The binder covers a patch of β-strands and adjoining loops on ferrous iron transport protein A from Bacillota. The strands offer valine, leucine and alanine side chains among a few charged ones, and one loop presents a serine, a proline and a leucine in a row. The binder is a helical miniprotein of 87 residues.

Target sequence: MIGLNKLKIGEEGLVTEASKNNRRLKDLGLVKGARVKCVLKSPLGDPSAYDICGAVVAIRKEDASSVKVEVL

Starting binder sequence: SDEEPLKVALENVRFMIKKVKNKKAAEELRELIKKYKKKEASLENMLELQKEVVKIIEKHKEPDELIKGLVDFLKMEIEEIEKKLNQ

The two are predicted to dock like this:
């Protein structure tokens, strides 16, 4: 189980723990049992882009780390 | 070291090649990787690489919604890099 920010480009994760304090991540679909894929990383180091429910969403490292995933 | 900007940008392009459906676009992106993988890691080279990627994708009118989202992300990154270069 790792923070969402640890997914490498092209890796998919299964959400095991939603963020406790960030309701917007839950509203985006990052809830327990959801699938999420890292699709791009900023060459500047932050943010990364994720495919969540068919949408590409940019999420900063500090926010992404509050979501736990199992790498599939 | 592990997060050298040009290497990250090239990994992004490798992922995009896997998703692009237009074979000509994929071929042009592969040639772009060959051109840039030997260049110095600099903001200028990274900026030009990302601009060329966007140009190639838009030229070939990729219909994939995922690719459109990736292009939007690259455009935001292009703006951030340009800000850094303008000091």
């Amino acid at each position: 189980m790792i923070g969402l920010n640890k997914l490498k480009i092209g890796e998919e994760g299964l959400v095991t723990e939603a963020s406790k304090n960030n309701r917007r991540l839950k509203d985006l679909g990052l809830v327990k049992g959801a699938r999420v894929k890292c699709v791009l990383k900023s060459p500047l180091g932050d943010p990364s882009a994720y495919d969540i429910c068919g949408a590409v969403v940019a999420i900063r490292k500090e926010d992404a780390s509050s979501v736990k995933v199992e790498v599939l | 070291s592990d997060e050298e900007p040009l290497k990250v940008a090239l990994e992004n392009v490798r992922f995009m090649i896997k998703k692009v459906k237009n074979k000509k676009a994929a071929e042009e992106l592969r040639e772009l990787i060959k051109k840039y993988k030997k260049k110095e890691a600099s903001l200028e080279n990274m900026l030009e690489l990302q601009k060329e990627v966007v140009k190639i994708i838009e030229k070939h009118k990729e219909p994939d919604e995922l690719i459109k989202g990736l292009v939007d992300f690259l455009k935001m990154e292009i703006e951030e890099i340009e800000k850094k270069l303008n000091q």

Binder helices 1 and 4 make most of the contacts, meeting the target's strand at Val39 to Lys41 and its loop at Ser42 to Leu44. Every structure and every verdict on binding here comes from prediction, not from measurement. Each design is made from the current lead, the best binder so far.

The first design mutates Pro5 to Ile and Phe15 to Trp, both in helix 1. Pro5 rests on target Pro43, and Phe15 covers target Ile9, Gly10 and Val39. Together the mutations are predicted to destabilize the complex. Ile5 keeps the proline contact, while Trp15 adds target Lys37 and a hydrogen bond to the Val39 backbone. These contacts do not explain the loss, and this design cannot separate the two mutations.

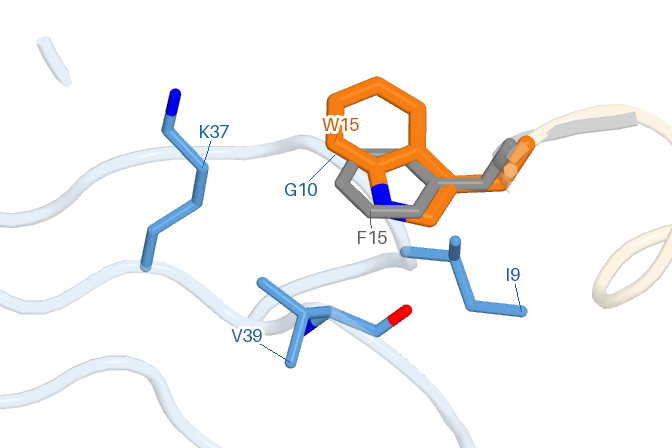
Phe15 to Trp beside target Ile9, Gly10, Lys37 and Val39, with the old side chain gray, the new one orange and target residues blue. Each close-up shows one of several predicted models, with close polar atoms joined by dashes; the text goes by what most predictions agree on, which may be fewer bonds.

In helix 4, Gly69 only grazes target Val56. With Gly69 to Ala, the modelled interaction gets weaker. The new methyl group meets Val56, but binder Leu70 loses that residue, and binder Ala9 and Phe73 lose target Pro43 and Lys41, respectively. A side chain here may shift how the binder sits.

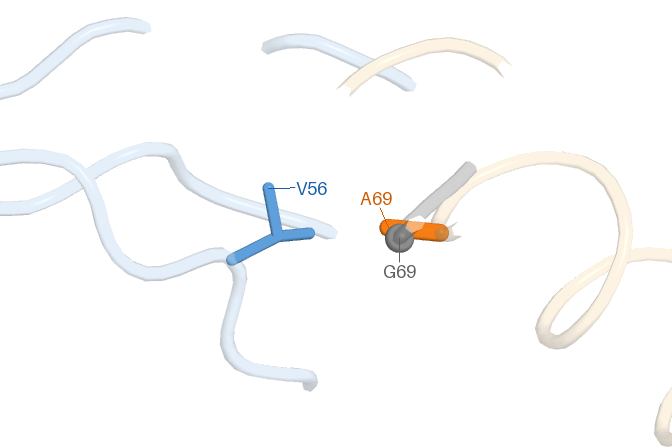
Gly69 to Ala, shown with target Val56.

Next comes Phe15 to Trp alone, replacing the ring over target Ile9, Gly10 and Val39. This design is less likely to bind, by the model. Tryptophan touches the same residues, so its larger ring may simply fit the patch less well.

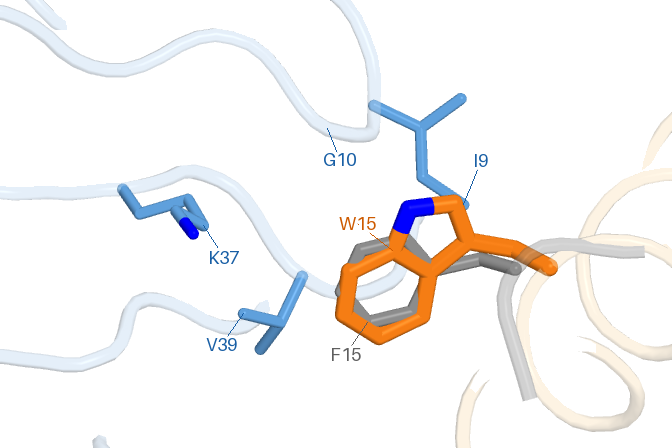
Phe15 to Trp near target Ile9, Gly10, Lys37 and Val39.

Glu80 to Ala shortens a helix 4 residue that hardly reaches target Leu44. The mutation is computed to be favorable and joins the current lead. Alanine is just as marginal a contact. The benefit may come from its strong preference for helices, or from removing a charge beside a hydrophobic side chain.

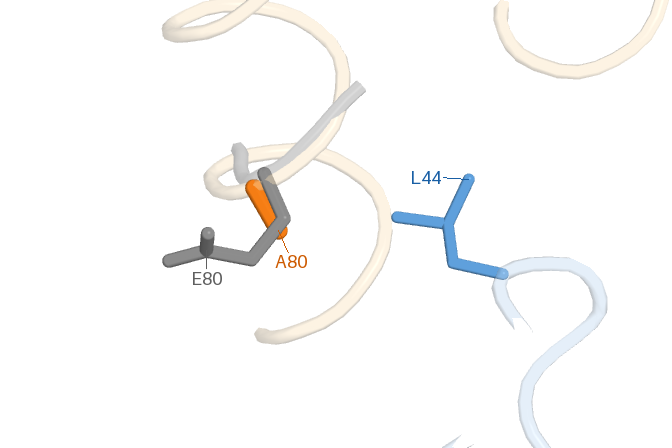
Glu80 to Ala beside target Leu44.

At the same position, still on the fringe of target Leu44, the next mutation is Ala80 to Trp. The modelled interaction gets much weaker. Tryptophan does lie against Leu44, but binder Leu70 loses target Val56 and binder Phe73 loses target Lys41. Bulk at this edge probably disturbs packing farther along the helix.

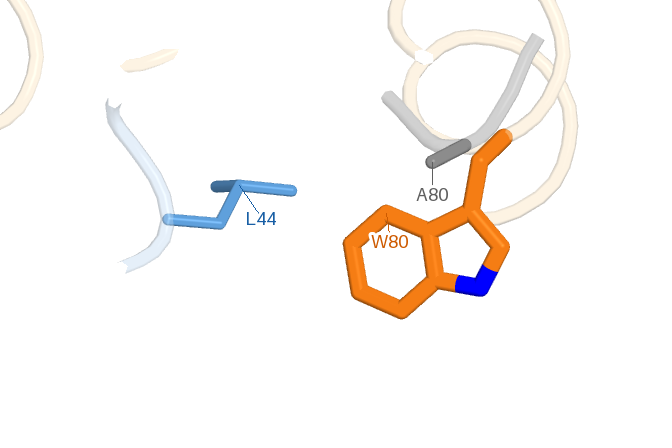
Ala80 to Trp beside target Leu44.

The neighboring binder residue, Ile81, sits directly against target Leu44. Ile81 to Leu is predicted to destabilize the complex greatly. Leucine makes only glancing contact with Leu44. Since the two side chains are isomers, the position of the branch seems to matter more than hydrophobicity alone.

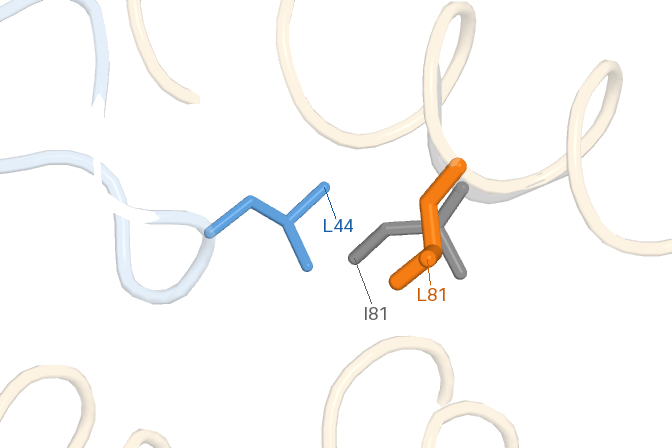
Ile81 to Leu, shown with target Leu44.

Asn12 to Thr alters a helix 1 residue that touches target Leu40 and hydrogen bonds to the backbone of target Lys41. By the model, this design is far less likely to bind. No reliable placement of the binder emerges, so new contacts cannot be read. Threonine is shorter and lacks the amide, and plausibly cannot supply the same backbone bond.

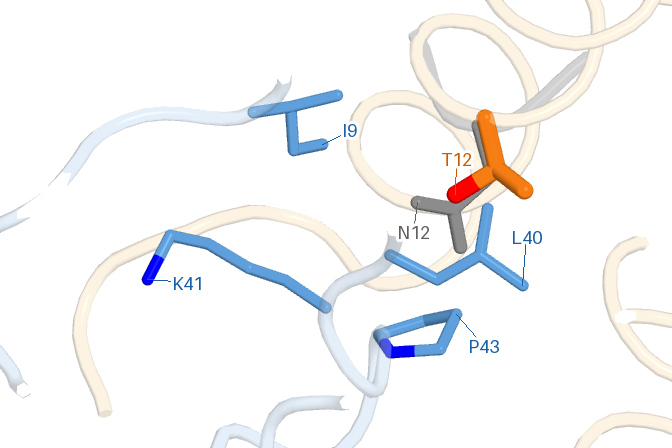
Asn12 to Thr, laid onto the current lead's pose, with target Ile9, Leu40, Lys41 and Pro43.

Gly69 to Val returns to the glycine that skims target Val56. The mutation is computed to be strongly unfavorable. Valine contacts Val56, as does binder Phe73 now, but Leu70 loses it, and Phe73 leaves target Lys41 and Ser42. Together with the alanine result, this suggests that glycine lets helix 4 lie close to the strands.

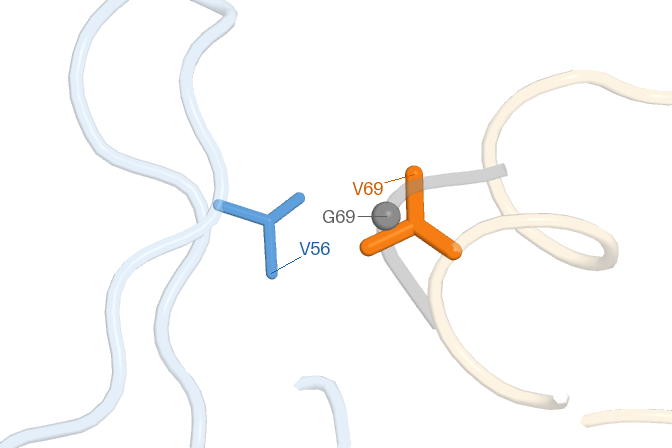
Gly69 to Val, shown with target Val56.

The next design combines Val8 to Thr and Ile57 to Val. Val8 touches target Lys41 and Pro43, whereas Ile57, in helix 3, has no consistent target contact. The pair is predicted to stabilize the complex, and both are carried forward. Thr8 keeps the same partners and binder Val57 stays off the interface, so the contacts neither explain the gain nor assign it to one mutation.

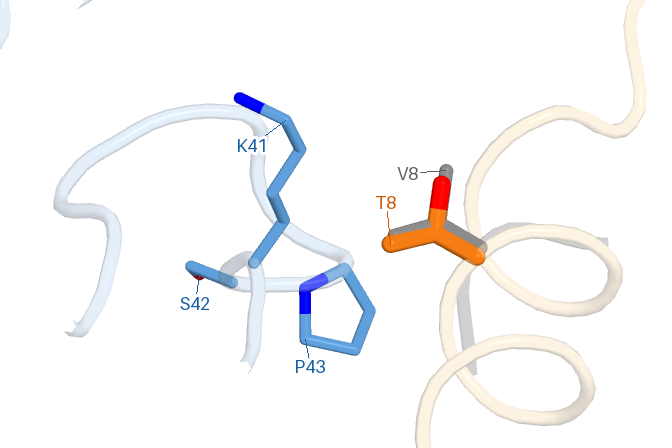
Val8 to Thr near target Lys41, Ser42 and Pro43.

Leu66 to Asn and Leu74 to Met both change helix 4. Leu66 brushes target Asp51 and Val56, and Leu74 rests on target Leu40. The modelled interaction becomes far weaker. Asn66 remains peripheral, Met74 scarcely meets Leu40, and binder Phe15 and Lys19 lose their proximity to target Lys37. Looser packing at Leu40 or asparagine's low helix preference could contribute, but neither mutation is tested alone.

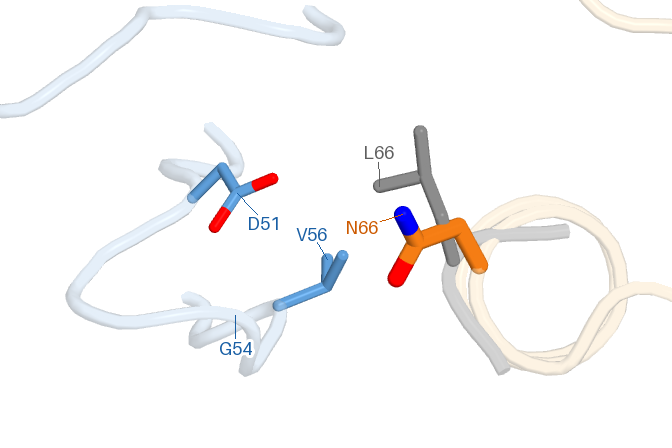
Leu66 to Asn near target Asp51, Gly54 and Val56.

Phe15 to Tyr adds a hydroxyl to the ring that, in the current lead, covers target Ile9, Gly10, Lys37 and Val39. Predicted binding is about the same, and Phe15 stays. Tyrosine trades Lys37 for target Leu40. This patch apparently accepts either six-membered ring more readily than the fused rings of tryptophan.

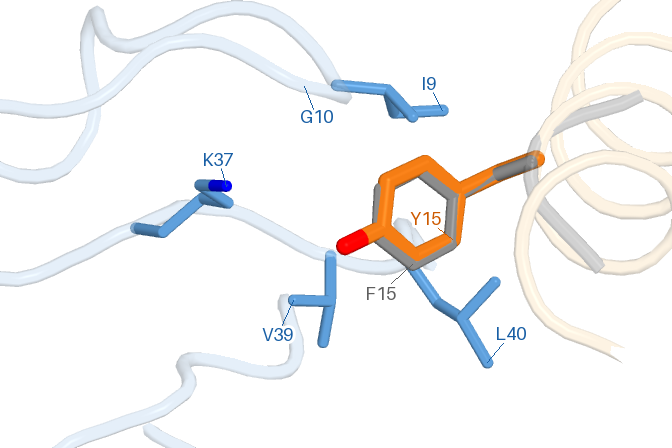
Phe15 to Tyr with target Ile9, Gly10, Lys37, Val39 and Leu40.

Thr8 to Ile replaces the side chain lying against target Lys41 and Pro43. The modelled interaction is essentially unchanged, so the current lead keeps threonine. Isoleucine has the same partners, which suggests that the hydroxyl is not essential here.

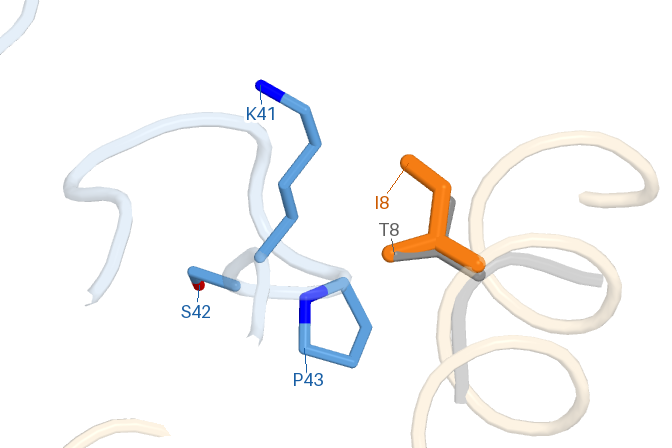
Thr8 to Ile near target Lys41, Ser42 and Pro43.

Pro5 to Gly removes the ring that rests on target Pro43. This design is more likely to bind, by the model, and becomes the current lead. Gly5 hardly reaches Pro43, and binder Met46 loses its contact there too. Lost contacts do not explain a gain, though a smaller, more flexible residue might let helix 1 settle more comfortably beside the loop.

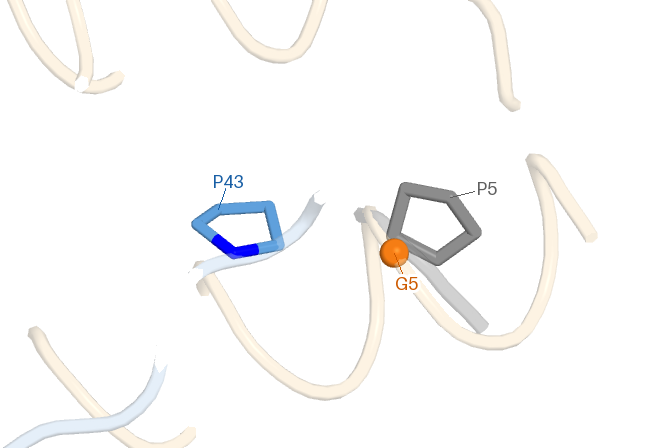
Pro5 to Gly beside target Pro43.

Gly5 to Trp then changes that same residue, now only faintly in touch with target Pro43. The mutation is computed to be unfavorable. Tryptophan covers target Pro43 and Leu44, and binder Met46 regains Pro43. Leaving room near the loop appears to be worth more at this position than added contact.

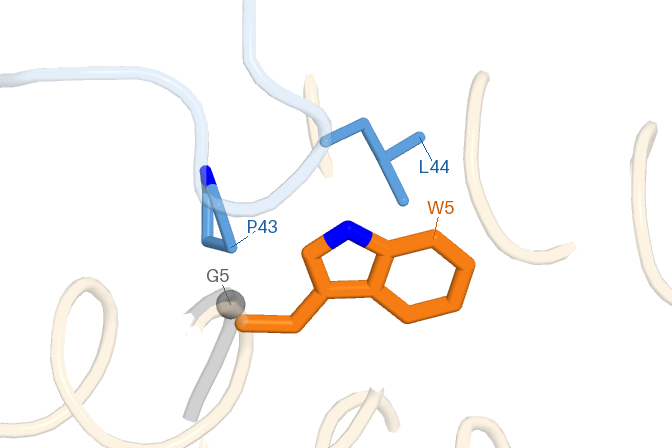
Gly5 to Trp with target Pro43 and Leu44.

Another design pairs Phe15 to Leu with Glu77 to Tyr. Phe15 covers target Ile9, Gly10, Lys37 and Val39, while Glu77, in helix 4, touches and hydrogen bonds to target Ser42. The pair is predicted to destabilize the complex severely. Leu15 keeps only Ile9 and Val39. Tyr77 spreads across target Leu40 to Pro43 and bonds to the backbone of Ser42 and Pro47, while binder Phe73 loses Leu40 and binder Leu70 loses target Val56. Reduced coverage at position 15, crowding at 77, or both could be responsible.

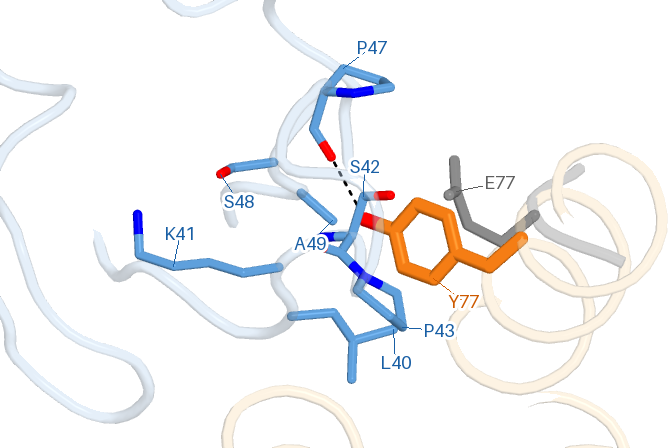
Glu77 to Tyr among target Leu40, Lys41, Ser42, Pro43, Pro47, Ser48 and Ala49.

Glu77 to Trp changes only the hydrogen bond partner of target Ser42. The modelled interaction gets much weaker. Tryptophan lies across target Leu40 to Pro43 without that bond. Binder Phe73 shifts from target Leu40 and Lys41 toward target Val56 and Val57, and binder Leu70 loses Val56. The large ring probably competes with Phe73 for space.

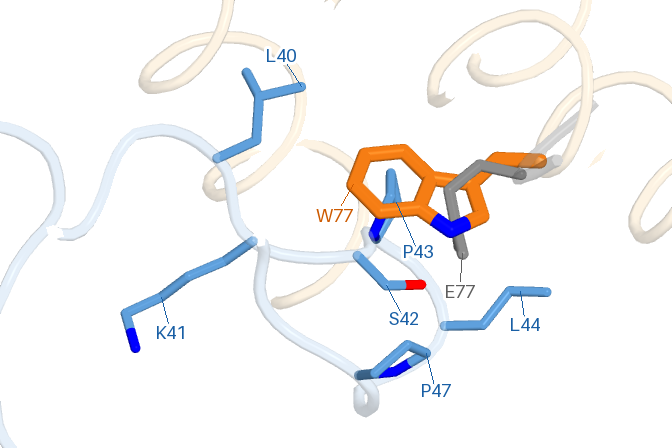
Glu77 to Trp among target Leu40, Lys41, Ser42, Pro43, Leu44 and Pro47.

Glu77 to Thr replaces the same glutamate at target Ser42. By the model, this design is about as likely to bind as the current lead, which keeps Glu77. Threonine touches target Ser42 and Pro43 without the hydrogen bond. Binder Met76 gains target Pro47 and Ala58, and binder Phe15 gains target Leu40. Either the bond is dispensable or the new packing offsets its loss, so bulk is the likelier problem with tryptophan.

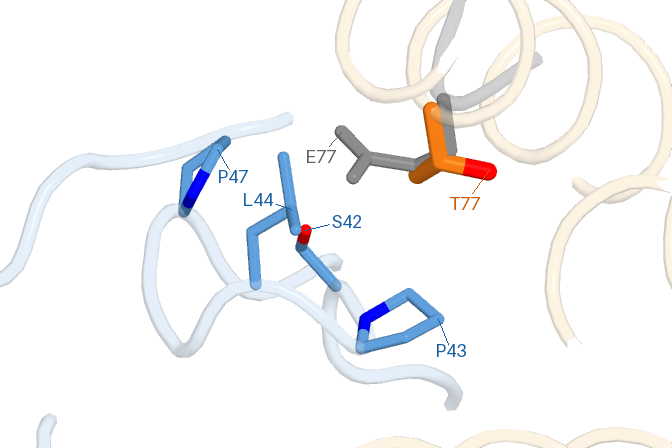
Glu77 to Thr near target Ser42, Pro43, Leu44 and Pro47.

The best design overall carries Pro5 to Gly, Val8 to Thr, Ile57 to Val and Glu80 to Ala. Its interface is confidently predicted, and by the model it is far more likely to bind than the starting binder.

Final binder sequence: SDEEGLKTALENVRFMIKKVKNKKAAEELRELIKKYKKKEASLENMLELQKEVVKIVEKHKEPDELIKGLVDFLKMEIEAIEKKLNQ

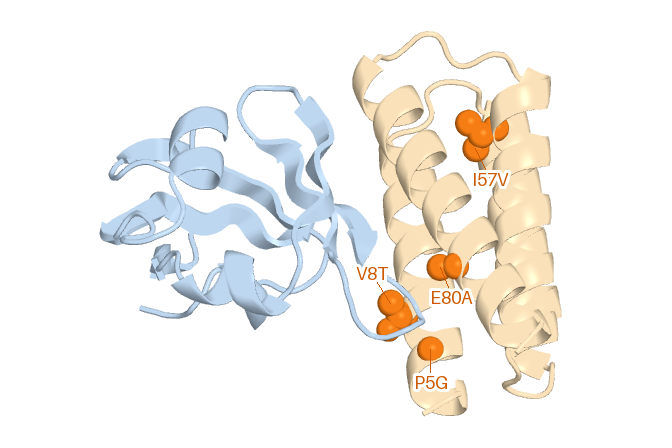
The final complex, with the target pale blue, the binder pale orange and side chains that differ from the start as orange spheres.

Against this target, the predictions favor a hydrophobic face on helix 4. Binder Leu70, Phe73 and Leu74 gather around target Leu40, and binder Ile81, much preferred to leucine, meets target Leu44. On helix 1, they favor Asn12, whose amide reaches the backbone of target Lys41, and phenylalanine or tyrosine at position 15 over target Ile9, Gly10 and Val39. Binder position 8 accepts threonine or isoleucine, and position 77 accepts glutamate or threonine.

Around these contacts, the predictions favor small binder residues: glycine at 5 and 69, and alanine at 80. They disfavor tryptophan at 5, 15, 77 and 80, and more generally any added bulk that gains a local contact while moving binder Leu70 and Phe73 off their target partners.